# Mutating a nanobody against a Verrucomicrobiota gamma-glutamylcyclotransferase family protein

The nanobody covers a patch of helices, loops and a little strand, with mixed hydrophobic and charged side chains, on a gamma-glutamylcyclotransferase family protein from Verrucomicrobiota. Nothing here is measured: structures and binding effects are both computational predictions.

Target sequence, possibly a single domain: MNTGKLLFVYGTLKRACSNHHYLSNQEFVGAARTTPGFCLYALDGFPGMVAMPDEREGVVGEIWSVDAAALVRLDGLEGLTEGMYRREIVPLLAPYANRGIEGYLYARSIQGRHEVGSTWNE

Starting nanobody: QVQLQESGGGLEQPGGSLRLSCATSGVIANIANSGWYRQAPGKQRELVATFLELRGILYADFVEGRFTISRDNAKNTVYLQMNGLRPEDTAVYYCHAFLSPAGSDYYYDYWGQGTQVTVSS

In silico complex, binder last:
Amino acid sequence: MNTGKLLFVYGTLKRACSNHHYLSNQEFVGAARTTPGFCLYALDGFPGMVAMPDEREGVVGEIWSVDAAALVRLDGLEGLTEGMYRREIVPLLAPYANRGIEGYLYARSIQGRHEVGSTWNE
Amino acid sequence: QVQLQESGGGLEQPGGSLRLSCATSGVIANIANSGWYRQAPGKQRELVATFLELRGILYADFVEGRFTISRDNAKNTVYLQMNGLRPEDTAVYYCHAFLSPAGSDYYYDYWGQGTQVTVSS
């Protein structure tokens, strides 16, 4: 039984996206969307989610249940030590509201980057 | 047993150059991140430059184009070319890797012992 942590992913880790193999032994829980106030920026071949108070759509993604080893690996790959992303609670629409589900927020400057809205597609 | 060993530190004048090397020894299954941090006396250790498997190369803002990270994967060696050295670059420079040793599914952080870089004022 997977007793892991729930994680919201919105970018290259999603099913049918380029880095999904990092979740291959983990459990898909469901599709999800953040509350309004978040959007995606295109970075160097991957997206970054940032808070954007005037955004009305939120960000579309997936909830995965990940075990402790996978979470350590994902934090490292997302560059938490390096300050590229940070992992925080992300407010989600029902049915996942108020469940303390975390996701990766981009922690560096988006200056000069292009907004790509609410959904990352590959 | 995985070990990181830095070399190439020393004393330089402002505007000078140094090239740091970090050799990784041991039997390694995968290297996810590898790069350089530094720590000056009385300060916290800070990122200088790193290769991230998922995200590419990341430089700290203070580098300002003066340093270049490179690697030779055949030798499991990461380099830091430091040009335009300034007195504020004086620090112990540490090699860091986030990697999985052979026979393990787990990733661990490894640190070298550090190499001193001193830039005269």

The target's helices present Tyr22 and the face from Ala69 to Glu78. Its loops supply Asn19, Phe46, Thr81, Glu82, Met84 and Arg108, and a strand carries Tyr85. Numbering is sequential along each chain rather than by an antibody scheme. All mutations are in the nanobody, and the starting design is the first running best.

## 1. R55Q

R55Q in CDR2 ranks about level with the start. Arg55 lies against target Phe46, Met84 and Tyr85 and forms a salt bridge with Glu78. Glutamine loses Tyr85 but keeps the other packing and hydrogen-bonds to Glu78, which may compensate for the missing charge. Arg55 stays.

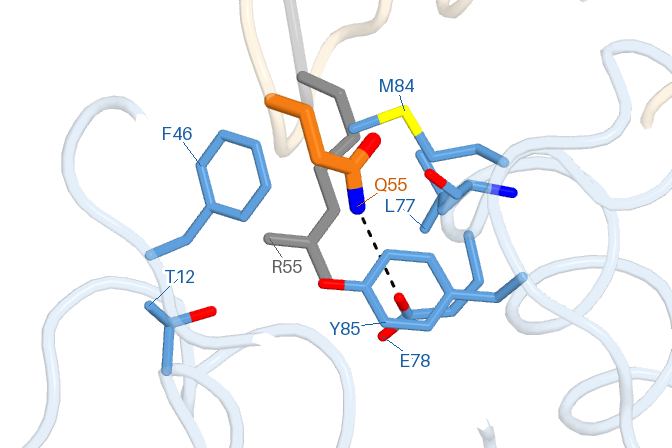
R55Q near target Phe46, Glu78, Met84 and Tyr85, with the old side chain gray, the new one orange and target residues blue. Each close-up shows one of several predicted models, with close polar atoms joined by dashes; the text goes by what most predictions agree on, which may be fewer bonds.

## 2. N33Q/Y107D

N33Q/Y107D scores far below the running best and has no reliable pose. Asn33 in CDR1 normally hydrogen-bonds to the backbone of target Gly76, while Tyr107 in CDR3 rests on target Arg73. The longer amide could misplace that bond, or the missing ring could cost packing; the pair cannot separate these effects.

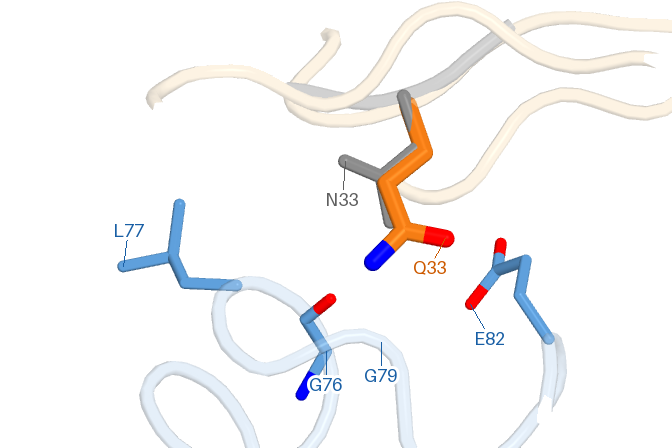
N33Q overlaid on the earlier pose, near target Gly76, Leu77 and Glu82.

## 3. E53M/R55M

With E53M/R55M in CDR2, computed binding is essentially unchanged. Glu53 hydrogen-bonds to target Tyr22 and contacts Leu77, whereas Met53 only grazes them. Met55 gives up the salt bridge but lies along target Phe46, Glu78, Met84 and Tyr85. Packing may offset the lost polar bonds, but neither mutation is kept.

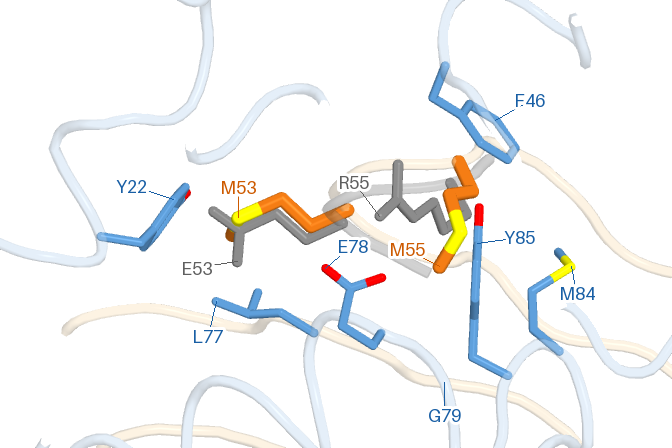
E53M/R55M among target Tyr22, Phe46, Leu77, Glu78 and Met84.

## 4. A32W/L54K

A32W/L54K ranks far lower, and the complex cannot be placed with confidence. Ala32 in CDR1 only brushes target Leu77, while Leu54 in CDR2 nestles against target Asn19, Tyr22 and Leu77. Tryptophan may be too bulky, or lysine's charge may suit this largely nonpolar spot poorly.

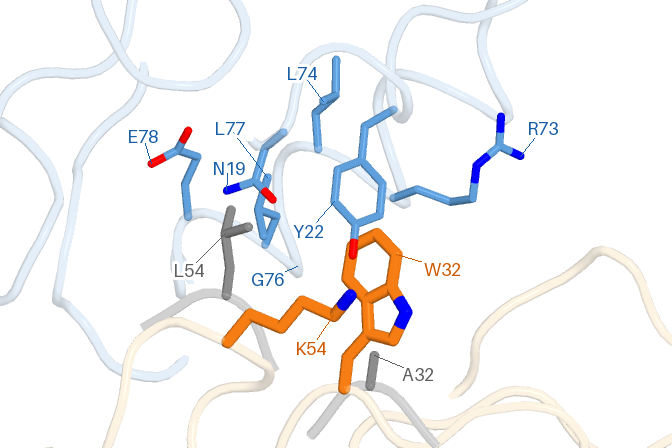
A32W/L54K beside target Asn19, Tyr22 and Leu77.

## 5. L58Y/F98S

L58Y/F98S scores far below the running best, with no dependable pose. Leu58 in CDR2 contacts target Glu82, Met84 and Arg108, and Phe98 in CDR3 covers the target helix at Val72, Arg73 and Gly76. Serine would leave that helix uncovered, though crowding by Tyr58 could also contribute.

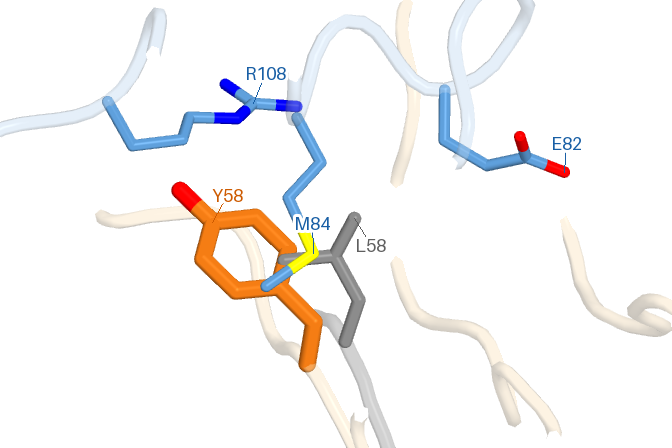
L58Y beside target Glu82, Met84 and Arg108.

## 6. R55L

R55L is predicted to bind far more weakly, and its pose is uncertain. Leucine cannot reproduce arginine's salt bridge to target Glu78, but neutral residues were tolerated in variants 1 and 3. Shape is the likelier problem: a shorter, early-branching chain may fit poorly beside target Phe46 and Met84.

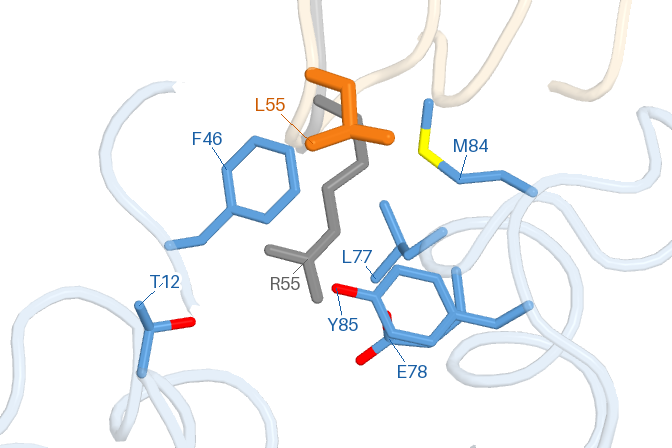
R55L overlaid on the earlier pose, near target Phe46, Glu78, Met84 and Tyr85.

## 7. Y106F

Y106F in CDR3 leaves the ranking about where it was. Both rings sit on target Ala69, so the hydroxyl appears to add little. Tyr106 stays.

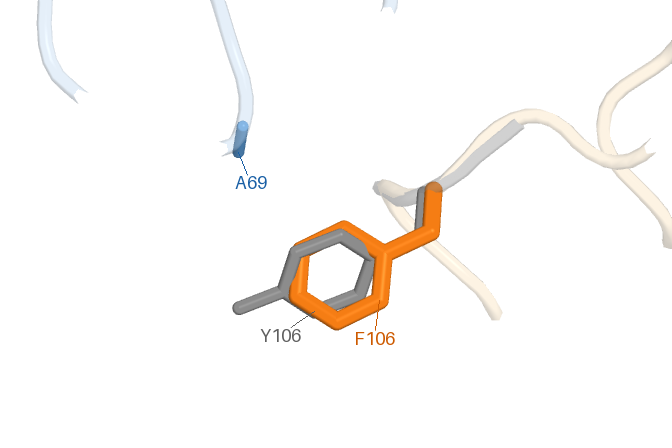
Y106F next to target Ala69.

## 8. Y107W

With Y107W in CDR3, the modelled interface improves, and this variant becomes the running best. Tryptophan rests on target Arg73 just as tyrosine does. Its broader ring plausibly offers more surface to the arginine's long chain and positive charge.

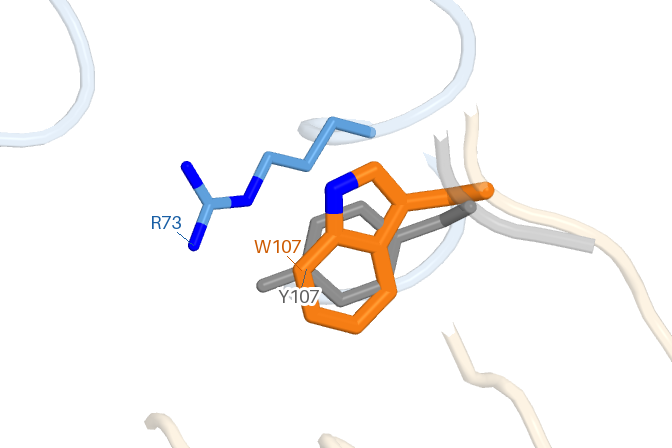
Y107W next to target Arg73.

## 9. R55Q

R55Q, now alongside Trp107, scores below the running best. Glutamine keeps the packing on target Phe46 and Met84, but this time no hydrogen bond replaces the salt bridge to Glu78. Nanobody Tyr59 also loses its backbone hydrogen bond to target Arg108. These losses may explain the difference from variant 1.

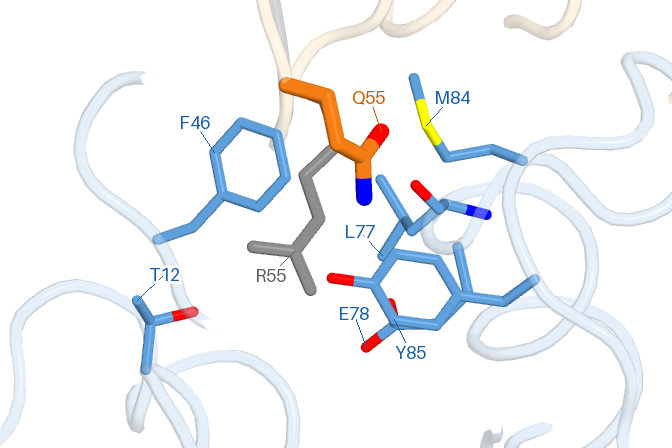
R55Q among target Phe46, Glu78, Met84 and Tyr85.

## 10. L52H

L52H in CDR2 makes no clear difference to computed binding. Histidine keeps leucine's contact with target Glu82, packs against Leu77 and hydrogen-bonds to the backbone of Gly76 and Leu77. Nanobody Glu53 gains a salt bridge to target Arg73, but nanobody Leu58 and Asp61 lose hold of target Arg108. The changes seem to cancel, and Leu52 stays.

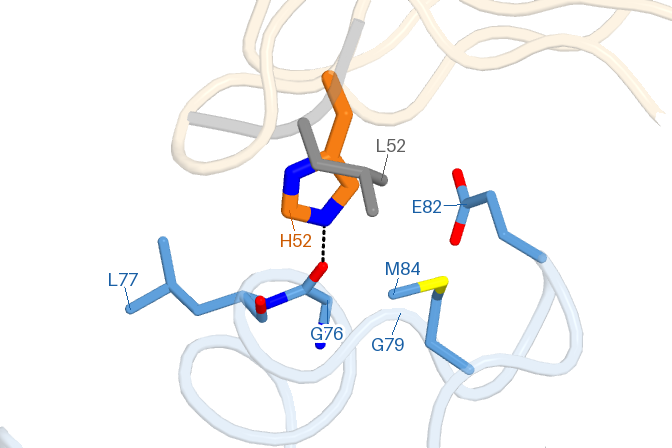
L52H near target Gly76, Leu77, Glu82 and Met84.

## 11. L54G

L54G ranks far lower and leaves no trustworthy pose. Glycine removes the side chain that fits against target Asn19, Tyr22 and Leu77, and it may loosen CDR2. This single mutation suggests that Leu54 is an anchor, consistent with variant 4.

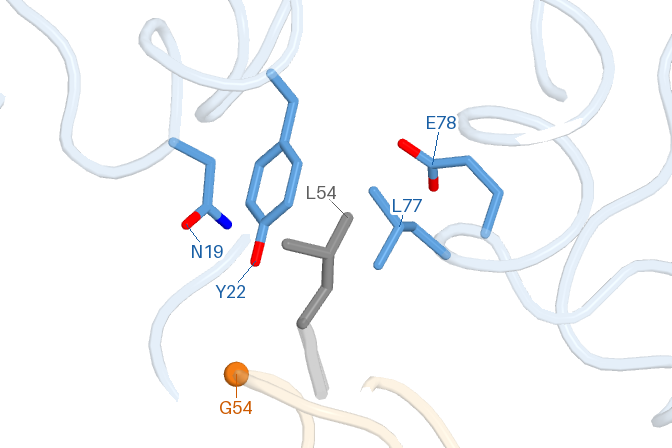
L54G beside target Asn19, Tyr22 and Leu77.

## 12. F98D/D109S

Computed binding goes down sharply with F98D/D109S in CDR3, and the pose is unresolved. Phe98 covers target Val72, Arg73 and Gly76, whereas Asp109 has only marginal contact with target Thr81. Replacing the ring with a small charged group is the likelier cause, although it is not isolated.

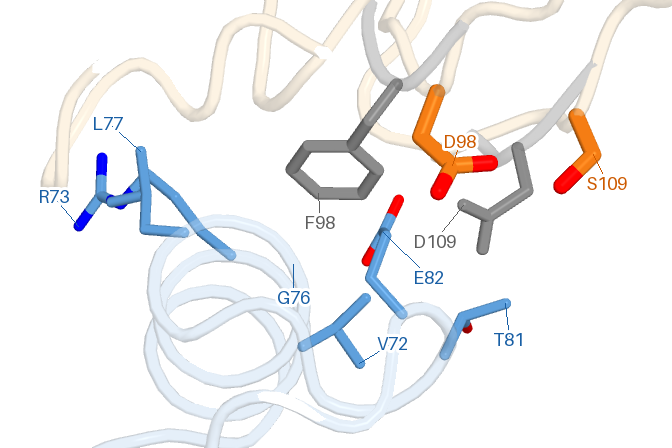
F98D/D109S near target Val72, Arg73, Gly76 and Thr81.

## 13. L52M

L52M in CDR2 is predicted to bind more tightly and becomes the running best. In this background Leu52 reaches only target Glu82, while methionine also reaches Met84. The longer, flexible chain probably fills the nonpolar space along this loop better.

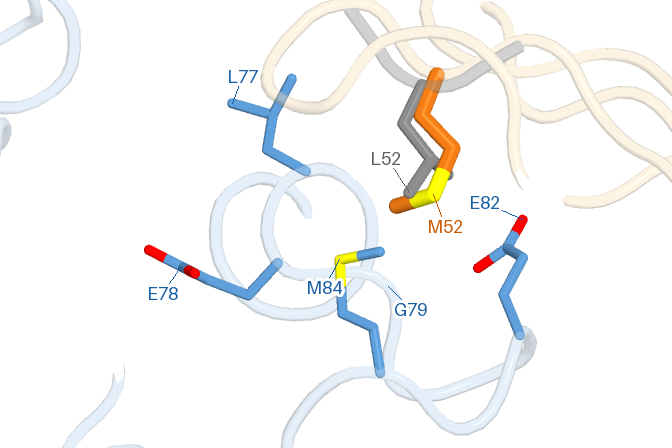
L52M beside target Glu82 and Met84.

## 14. Y59R/F98Y

Under Y59R/F98Y the modelled interface deteriorates greatly. Arg59 in CDR2 preserves the backbone hydrogen bond to target Arg108. Tyr98 hydrogen-bonds to the backbone of target Val72 and still touches Gly76, but loses phenylalanine's packing on Val72 and Arg73. Nanobody Leu47 and Thr50 also leave target Glu82. The hydroxyl may shift the nanobody, though the added charge at 59 could share the blame.

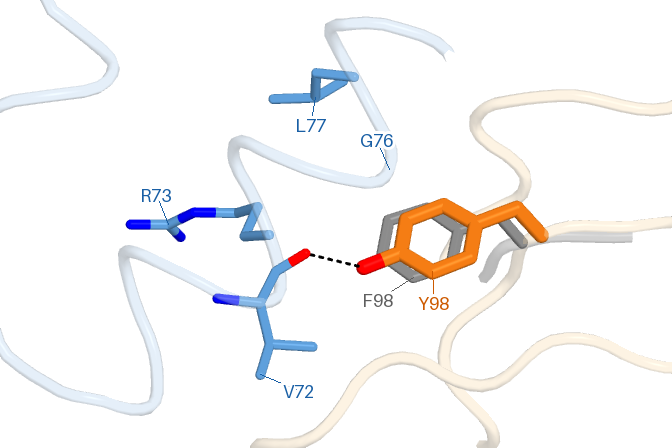
F98Y beside target Val72, Arg73 and Gly76.

## 15. M52F/W107Y

M52F/W107Y scores far below the running best, with no convincing pose. Met52 contacts target Glu82 and Met84, and Trp107 contacts target Arg73. Restoring tyrosine undoes an earlier gain, but Tyr107 supported a pose before. The rigid phenyl ring at 52 may therefore fit badly, though it is not tested alone.

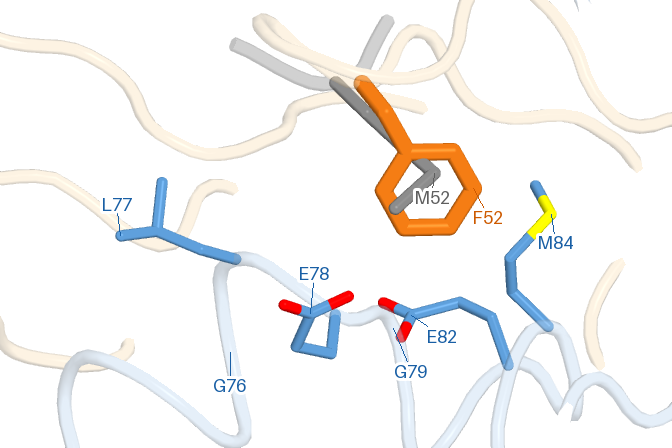
M52F near target Leu77, Glu82 and Met84.

## 16. L58N

L58N in CDR2 scores about the same as the running best. Asparagine keeps the contact with target Met84 and trades packing on Arg108 for a hydrogen bond, while nanobody His96 gains contact with target Thr81. This position seems to accept either chemistry, and Leu58 stays.

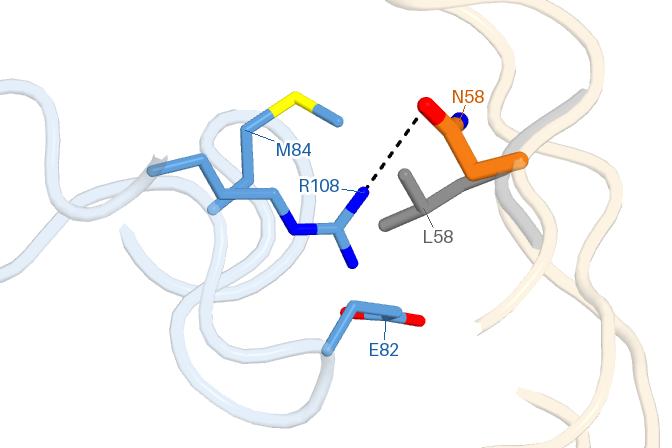
L58N beside target Glu82, Met84 and Arg108.

## 17. R55K/D105G

Computed binding goes up with R55K/D105G, and both mutations are kept. Lys55 preserves the salt bridge to target Glu78 and the packing on Phe46, Met84 and Tyr85, and now lies along Glu78 too. Nanobody His96 gains contact with target Thr81. Neither aspartate nor glycine at 105 in CDR3 touches the target steadily, but a change in loop shape or charge could matter, so lysine cannot take sole credit.

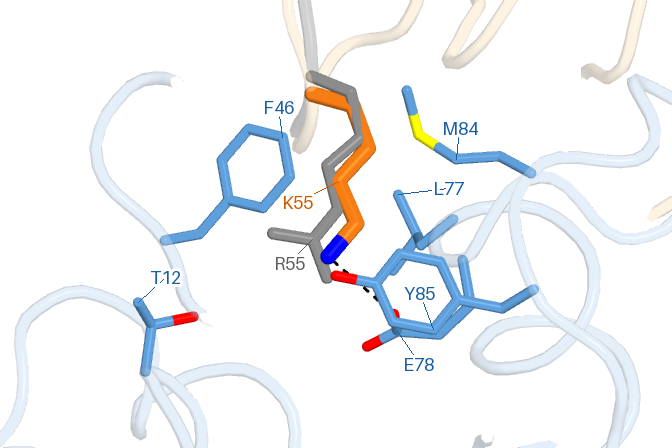
R55K among target Phe46, Glu78, Met84 and Tyr85.

## The final design

Variant 17 is the best overall, carrying L52M/R55K/D105G/Y107W. It ranks far above the start, and its predicted interface is confident.

Final sequence: QVQLQESGGGLEQPGGSLRLSCATSGVIANIANSGWYRQAPGKQRELVATFMELKGILYADFVEGRFTISRDNAKNTVYLQMNGLRPEDTAVYYCHAFLSPAGSGYWYDYWGQGTQVTVSS

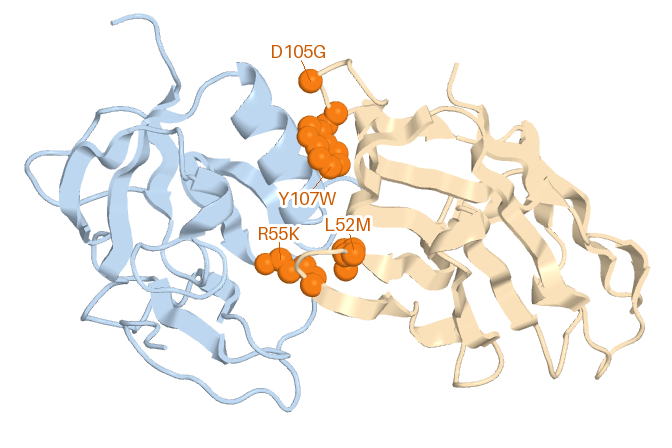
The final complex, with the target pale blue, the nanobody pale orange and side chains that differ from the start as orange spheres.

## What this target wants from a binder

The predictions favor aromatic CDR3 residues along the target helix: phenylalanine at 98 over Val72, Arg73 and Gly76, tryptophan at 107 on Arg73, and tyrosine or phenylalanine at 106 on Ala69.

In CDR2, they favor leucine at 54 against target Asn19, Tyr22 and Leu77, and flexible methionine at 52 beside target Glu82 and Met84. Position 55 suits a long, preferably positive chain that lies on target Phe46 and Met84 and pairs with Glu78. Position 58 accepts leucine or asparagine. Nanobody Asn33 and Glu53 add hydrogen bonds to the target's Gly76 backbone and Tyr22, respectively, while framework residues help hold target Thr81 and Glu82.

The clearest changes to avoid are glycine at 54 and leucine at 55. Paired mutations also caution, less directly, against replacing Phe98 or putting phenylalanine at 52. Swapping a salt bridge for a neutral contact can be harmless in one background and costly in another.